The binder covered a surface of a KOW domain-containing protein from a marine sediment metagenome, made up of several strands, a short helix and neighboring loops, one bearing a tryptophan. All structures and binding effects described here were computed, and none were measured.

Target sequence: MAARGVEVGEKVRIRHGDRKGKLGVVIAHERRKTQSRLWNGRIEIKQHLTYVVEFDEDISQRRVPGSYLDLV

Starting binder: SELLRELQRVYRAFMNGRLSYSEARRRFLSTVERQRDDFNRRIGRKFGREGARLARGARAQYRSAAAQVRNASDFDFVFALEDFLDFLRDVLQ

The two are predicted to dock like this:
Amino acid sequence: MAARGVEVGEKVRIRHGDRKGKLGVVIAHERRKTQSRLWNGRIEIKQHLTYVVEFDEDISQRRVPGSYLDLV
Amino acid sequence: SELLRELQRVYRAFMNGRLSYSEARRRFLSTVERQRDDFNRRIGRKFGREGARLARGARAQYRSAAAQVRNASDFDFVFALEDFLDFLRDVLQ
Repeated sequence: MAARGVEVGEKVRIRHGDRKGKLGVVIAHERRKTQSRLWNGRIEIKQHLTYVVEFDEDISQRRVPGSYLDLV
Repeated sequence: SELLRELQRVYRAFMNGRLSYSEARRRFLSTVERQRDDFNRRIGRKFGREGARLARGARAQYRSAAAQVRNASDFDFVFALEDFLDFLRDVLQ
């Protein structure tokens, strides 16, 4: 889970949300860079990692934050 | 600090599945609102008179980051929590 990203094709289980406990396969990465001015005037660039997961139970595809995924 | 530790505890409980979205949002925001005046006083002491601009920025980010937690969709909620904690770690160092 922790140090490296989840790859396309990996099997995952969802930790949170209306699909908690469900299984699926990662079919895409999404990386969104955000740039913001902080309280002290510094510019900070963050990446929010999300994945598109195709769920085994109904073949639906949904966007899921990376922190919600457990590798199986 | 007590603020950071309490909020981290809520975050960990949420990430470990012990709290729902609504429970985590409620507890996180309750702590944020309860501790706001102490935070503002601590920021005033930290930056003093000469750091008034930085203090204003910190107090403003406390408010805006709290609004992000309050208003986040379920999808964005975890990011809002993490961003608030990152802000606190940064400003309270």

This helical, 93-residue minibinder was the initial lead. Each candidate was made by mutating the current lead and was compared with it.

## Candidate 1

The mutations p.Ala58Phe and p.Gln61Met lay in binder helix 3. Ala58 had grazed target Trp39, while Gln61 had rested against it and hydrogen-bonded to its backbone. Predicted affinity was essentially unchanged, and the lead was kept. Phe58 still only grazed Trp39, and Met61 shifted to target Arg37. New hydrogen bonds from binder Asp83 to target Thr34 and His48 may have offset the losses.

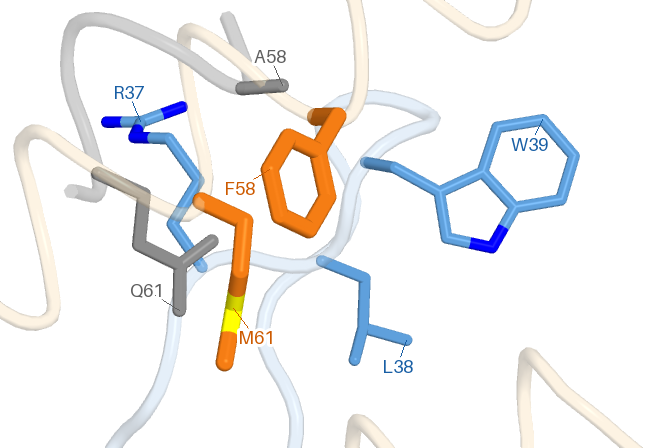
Close-up of p.Gln61Met and p.Ala58Phe with target Arg37, Leu38 and Trp39, showing old side chains in gray, new ones in orange and target residues in blue. Only one of the repeated predictions is pictured each time, with dashes for its possible hydrogen bonds; only those that persist from model to model count as bonds in the text.

## Candidate 2

In helix 4, p.Val78Leu enlarged a side chain that lay against target Pro65 and Tyr68. The candidate ranked about the same and was not adopted. Leucine kept both contacts, suggesting that either aliphatic residue suited this patch.

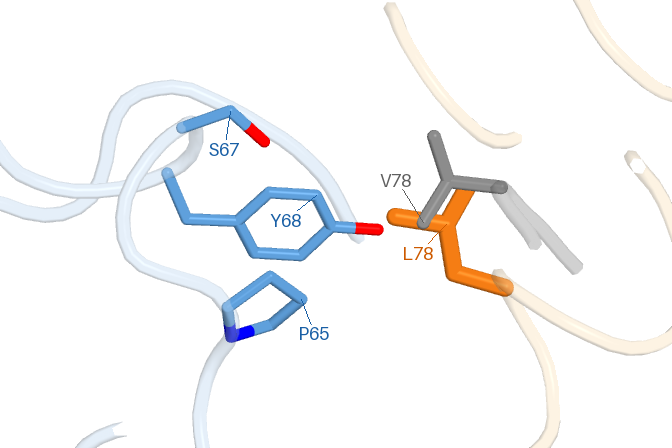
p.Val78Leu with target Pro65, Ser67 and Tyr68.

## Candidate 3

This candidate combined p.Leu54Ala and p.Phe79Pro. Leu54 had touched target Trp39 and Asn40, and Phe79 had covered target His48, Thr50 and Pro65. The pair was predicted to weaken binding, and no reliable complex emerged. Proline may have distorted helix 4, but neither mutation was tested alone.

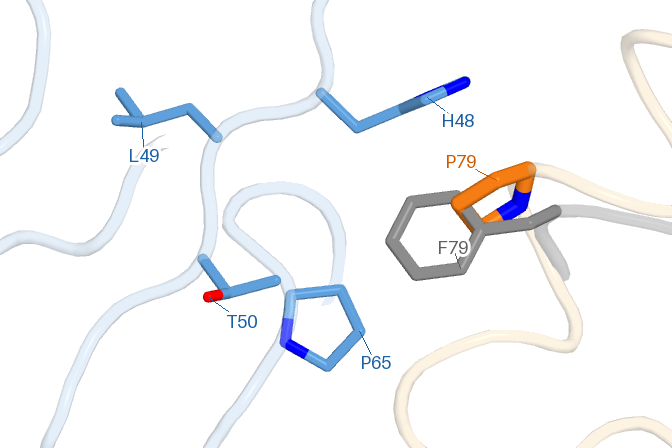
p.Phe79Pro with target His48, Leu49, Thr50 and Pro65.

## Candidate 4

With p.Gln61Arg, a longer, positively charged side chain replaced the amide bonded to the backbone of target Trp39. Predicted affinity was lower, and the binder's placement was uncertain. The charge may have been unwelcome near target Arg37.

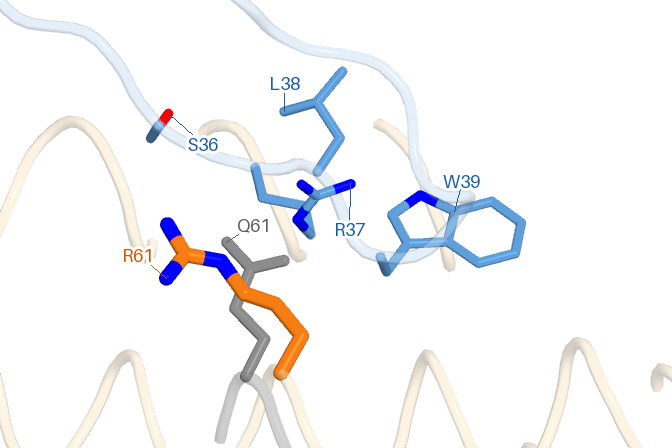
p.Gln61Arg with target Ser36, Arg37, Leu38 and Trp39.

## Candidate 5

The same glutamine, a partner of target Trp39, became nonpolar through p.Gln61Leu. Predicted affinity decreased sharply, leaving no dependable binding arrangement. Losing the hydrogen bond was probably not the whole cause, because methionine had been tolerated alongside Phe58. Branched leucine may also have fitted poorly.

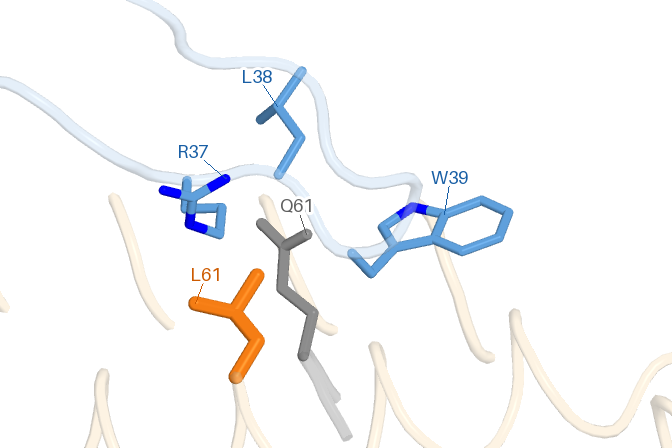
p.Gln61Leu with target Arg37, Leu38 and Trp39.

## Candidate 6

Two aromatic rings were removed by p.Phe14Leu and p.Phe75Gln. The backbone of Phe14, in helix 1, had hydrogen-bonded to target His16, while Phe75 had spanned target Thr50, Arg63, Val64 and Pro65. The candidate ranked worse and could not be placed with confidence. Lost packing at either position could have been responsible.

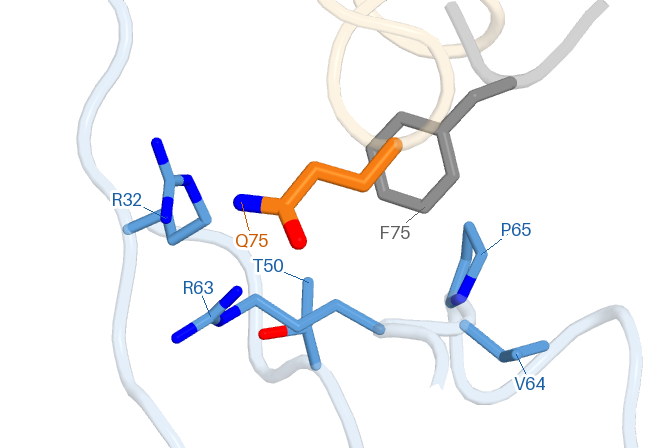
p.Phe75Gln with target Arg32, Thr50, Arg63, Val64 and Pro65.

## Candidate 7

The helix 4 mutation p.Phe87Val shortened a side chain that leaned on target Trp39. It was expected to reduce affinity, and the modelled complex was unreliable. Valine probably gave up the ring contact without supplying another interaction.

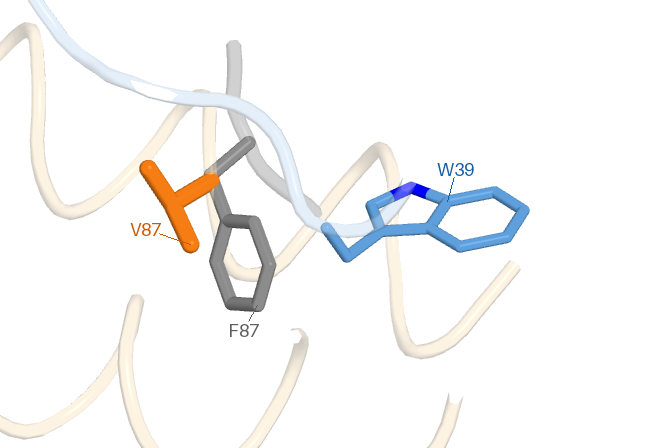
p.Phe87Val with target Trp39.

## Candidate 8

On its own, p.Phe14Ser put a small polar side chain on the residue whose backbone bonded to target His16. Predicted affinity decreased, and no clear binding mode was found. Serine could make the same backbone bond, so the ring may have helped hold this part of the binder in place.

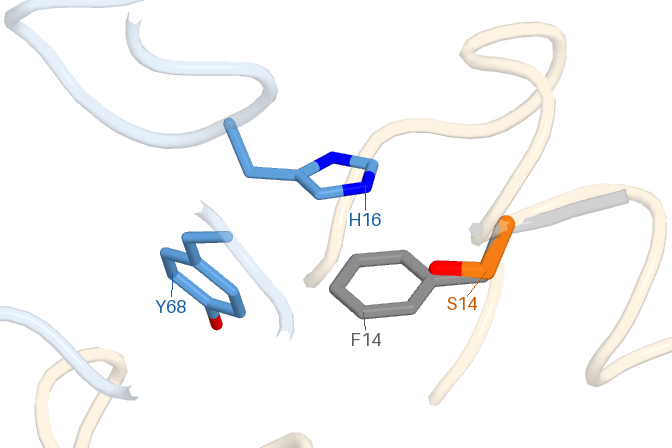
p.Phe14Ser laid onto the earlier design's pose, with target His16 and Tyr68.

## Candidate 9

In helix 3, p.Gly57Val added a side chain where glycine had only brushed target Trp39. This was predicted to weaken binding greatly, and the binder's position became uncertain. Valine may have crowded the tryptophan.

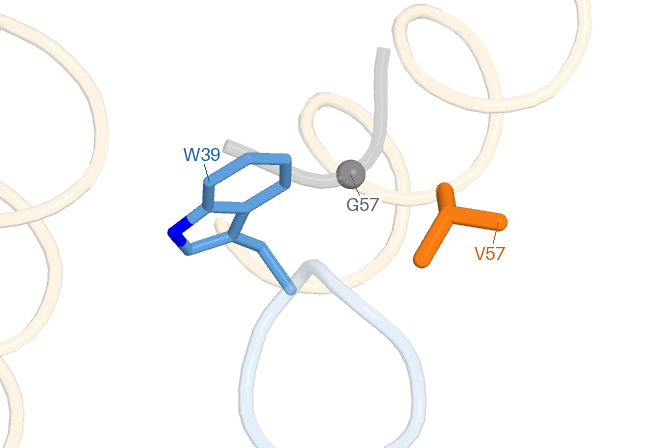
p.Gly57Val with target Trp39.

## Candidate 10

Here p.Leu54Val accompanied p.Val78Leu. Leu54 had contacted target Trp39 and Asn40, and Val78 target Pro65 and Tyr68. Predicted affinity was lower, with no trustworthy model of the complex. Since p.Val78Leu alone had been neutral, the likelier cause was Val54, whose branching near the backbone suits helices poorly.

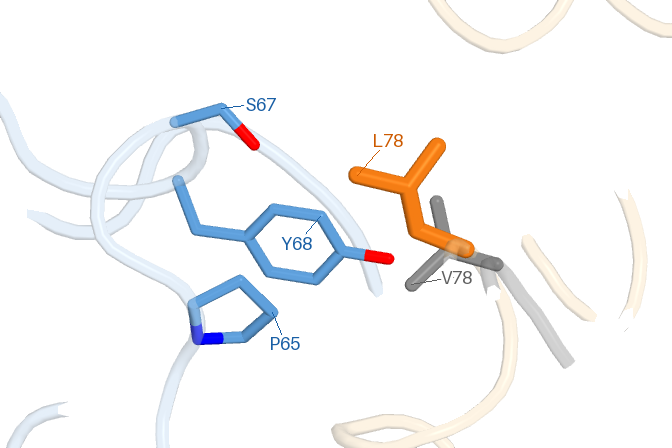
p.Val78Leu with target Pro65, Ser67 and Tyr68.

## Candidate 11

The mutation p.Ala58Ile enlarged another residue in marginal contact with target Trp39. The candidate ranked far worse, and its binding geometry was unresolved. Phenylalanine had been tolerated here together with Met61, so branching near the backbone may have mattered more than size.

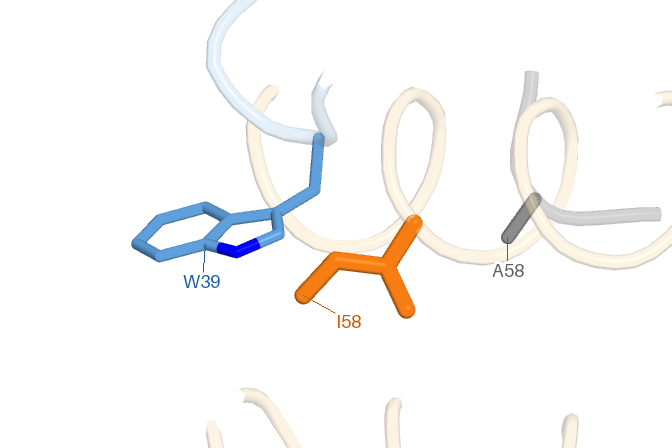
p.Ala58Ile with target Trp39.

## Candidate 12

With p.Leu54Asn, a polar amide replaced the leucine beside target Trp39 and Asn40. Predicted affinity increased, and this became the current lead. Asn54 touched only Trp39. Elsewhere, binder Phe79 reached target Arg32 and binder Asp83 hydrogen-bonded to target Thr34, while binder Met15 and Gln61 each gave up an interaction. A small repositioning may have helped, although the local contacts did not explain the gain.

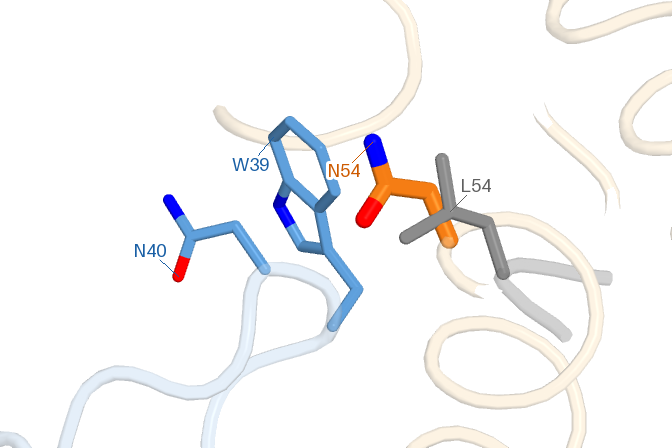
p.Leu54Asn with target Trp39 and Asn40.

## Candidate 13

This candidate added p.Glu6Arg in helix 1 and p.Gly17Pro in the following loop. Glu6 had made no persistent target contact, and binder Gly17 had skimmed target Lys20. The pair was predicted to strengthen binding, and both mutations were carried forward. Arg6 also lacked a steady partner, but Pro17 nestled against target His16 and Lys20, and binder Met15 reached target Tyr68. Proline may have stiffened the loop and added packing, though its effect was not isolated.

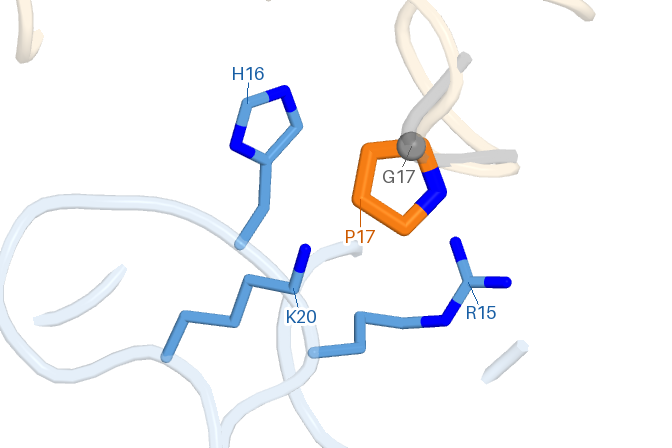
p.Gly17Pro with target Arg15, His16 and Lys20.

## Candidate 14

Two acidic residues entered through p.Pro17Glu and p.Phe75Asp. Pro17 had met target His16 and Lys20, and Phe75 had covered target Arg32, Thr50 and Arg63 through Pro65. Predicted affinity was much lower, so the current lead stood. Glu17 formed a salt bridge with target Arg15 but sat near target Asp70, and Asp75 paired with target Arg62. These exposed charge pairs apparently could not replace the lost packing.

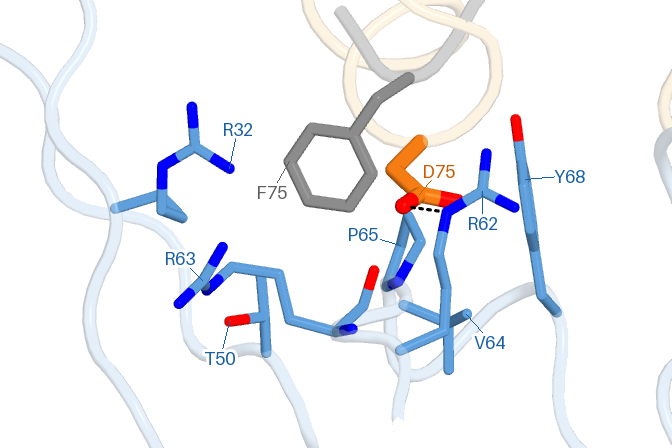
p.Phe75Asp with target Arg32, Thr50, Arg62, Arg63, Val64, Pro65 and Tyr68.

## Candidate 15

Helix 4 received p.Val78Asn and p.Glu82Leu. Val78 had rested on target Pro65 and Tyr68, while Glu82 had lightly touched target His48 and Ser67. Together they were expected to reduce affinity substantially. Asn78 kept Tyr68 and hydrogen-bonded to Ser67 but lost Pro65, and Leu82 found no lasting partner. Both may have been mismatched in polarity to their surroundings.

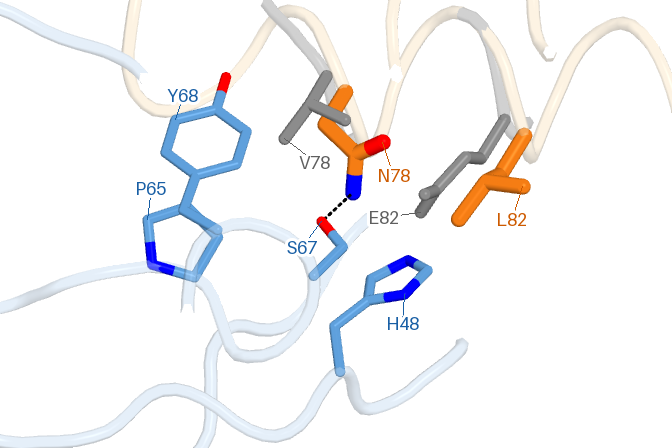
p.Val78Asn and p.Glu82Leu with target His48, Pro65, Ser67 and Tyr68.

## Candidate 16

The mutation p.Phe87Asp exchanged the ring lying against target Trp39 for a carboxylate. Predicted affinity was higher, and the candidate became the current lead. Asp87 hydrogen-bonded to target Ser36 and formed a salt bridge with target Lys46. These interactions, unavailable to valine, probably outweighed the lost ring contact and the nearness of binder Asp86 and Asp87 to the like-charged target Glu44.

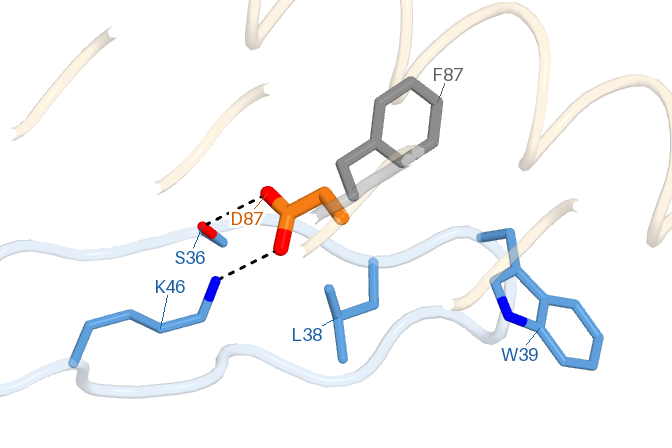
p.Phe87Asp with target Ser36, Leu38, Trp39 and Lys46.

## The resulting design and the target's preferences

Candidate 16 was the best design overall, carrying p.Glu6Arg, p.Gly17Pro, p.Leu54Asn and p.Phe87Asp. It ranked far better than the starting binder, and its interface was predicted with confidence.

Final binder: SELLRRLQRVYRAFMNPRLSYSEARRRFLSTVERQRDDFNRRIGRKFGREGARNARGARAQYRSAAAQVRNASDFDFVFALEDFLDDLRDVLQ

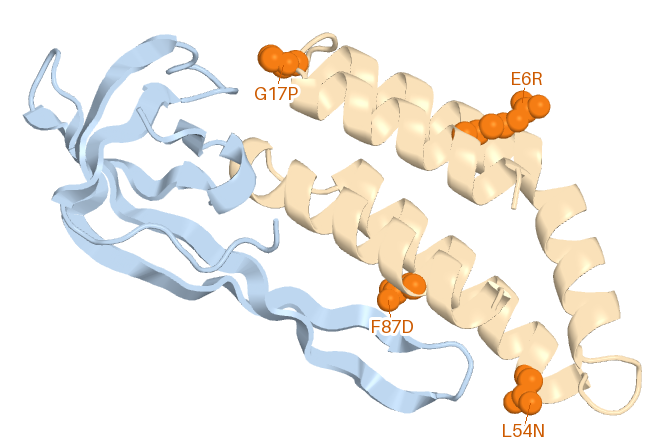
The whole final complex, with the target in pale blue, the binder in pale orange and side chains that differ from the start as orange spheres.

The predictions favored nonpolar cover for the target patch around Thr50, Pro65 and Tyr68, supplied by aromatic binder Phe75 and Phe79 and by valine or leucine at position 78. Further along helix 4, they favored acidic side chains, with Glu82, Asp83, Asp86 and Asp87 engaging the polar surface of target Thr34, Ser36, Lys46 and His48.

Around target Trp39, the preferred binder kept Gln61 for its hydrogen bond, small residues at 57 and 58, and asparagine at 54, with Phe47 and Val91 adding nonpolar contact. Near target His16, it kept Phe14 and carried Pro17, gained together with Arg6.

The predictions argued against valine or isoleucine at the tested helix 3 sites beside target Trp39, leucine or arginine at binder position 61, serine at 14 and valine at 87. Combinations that put polar residues at 75 or 78, or proline at 79, were also disfavored, even where new salt bridges or hydrogen bonds formed.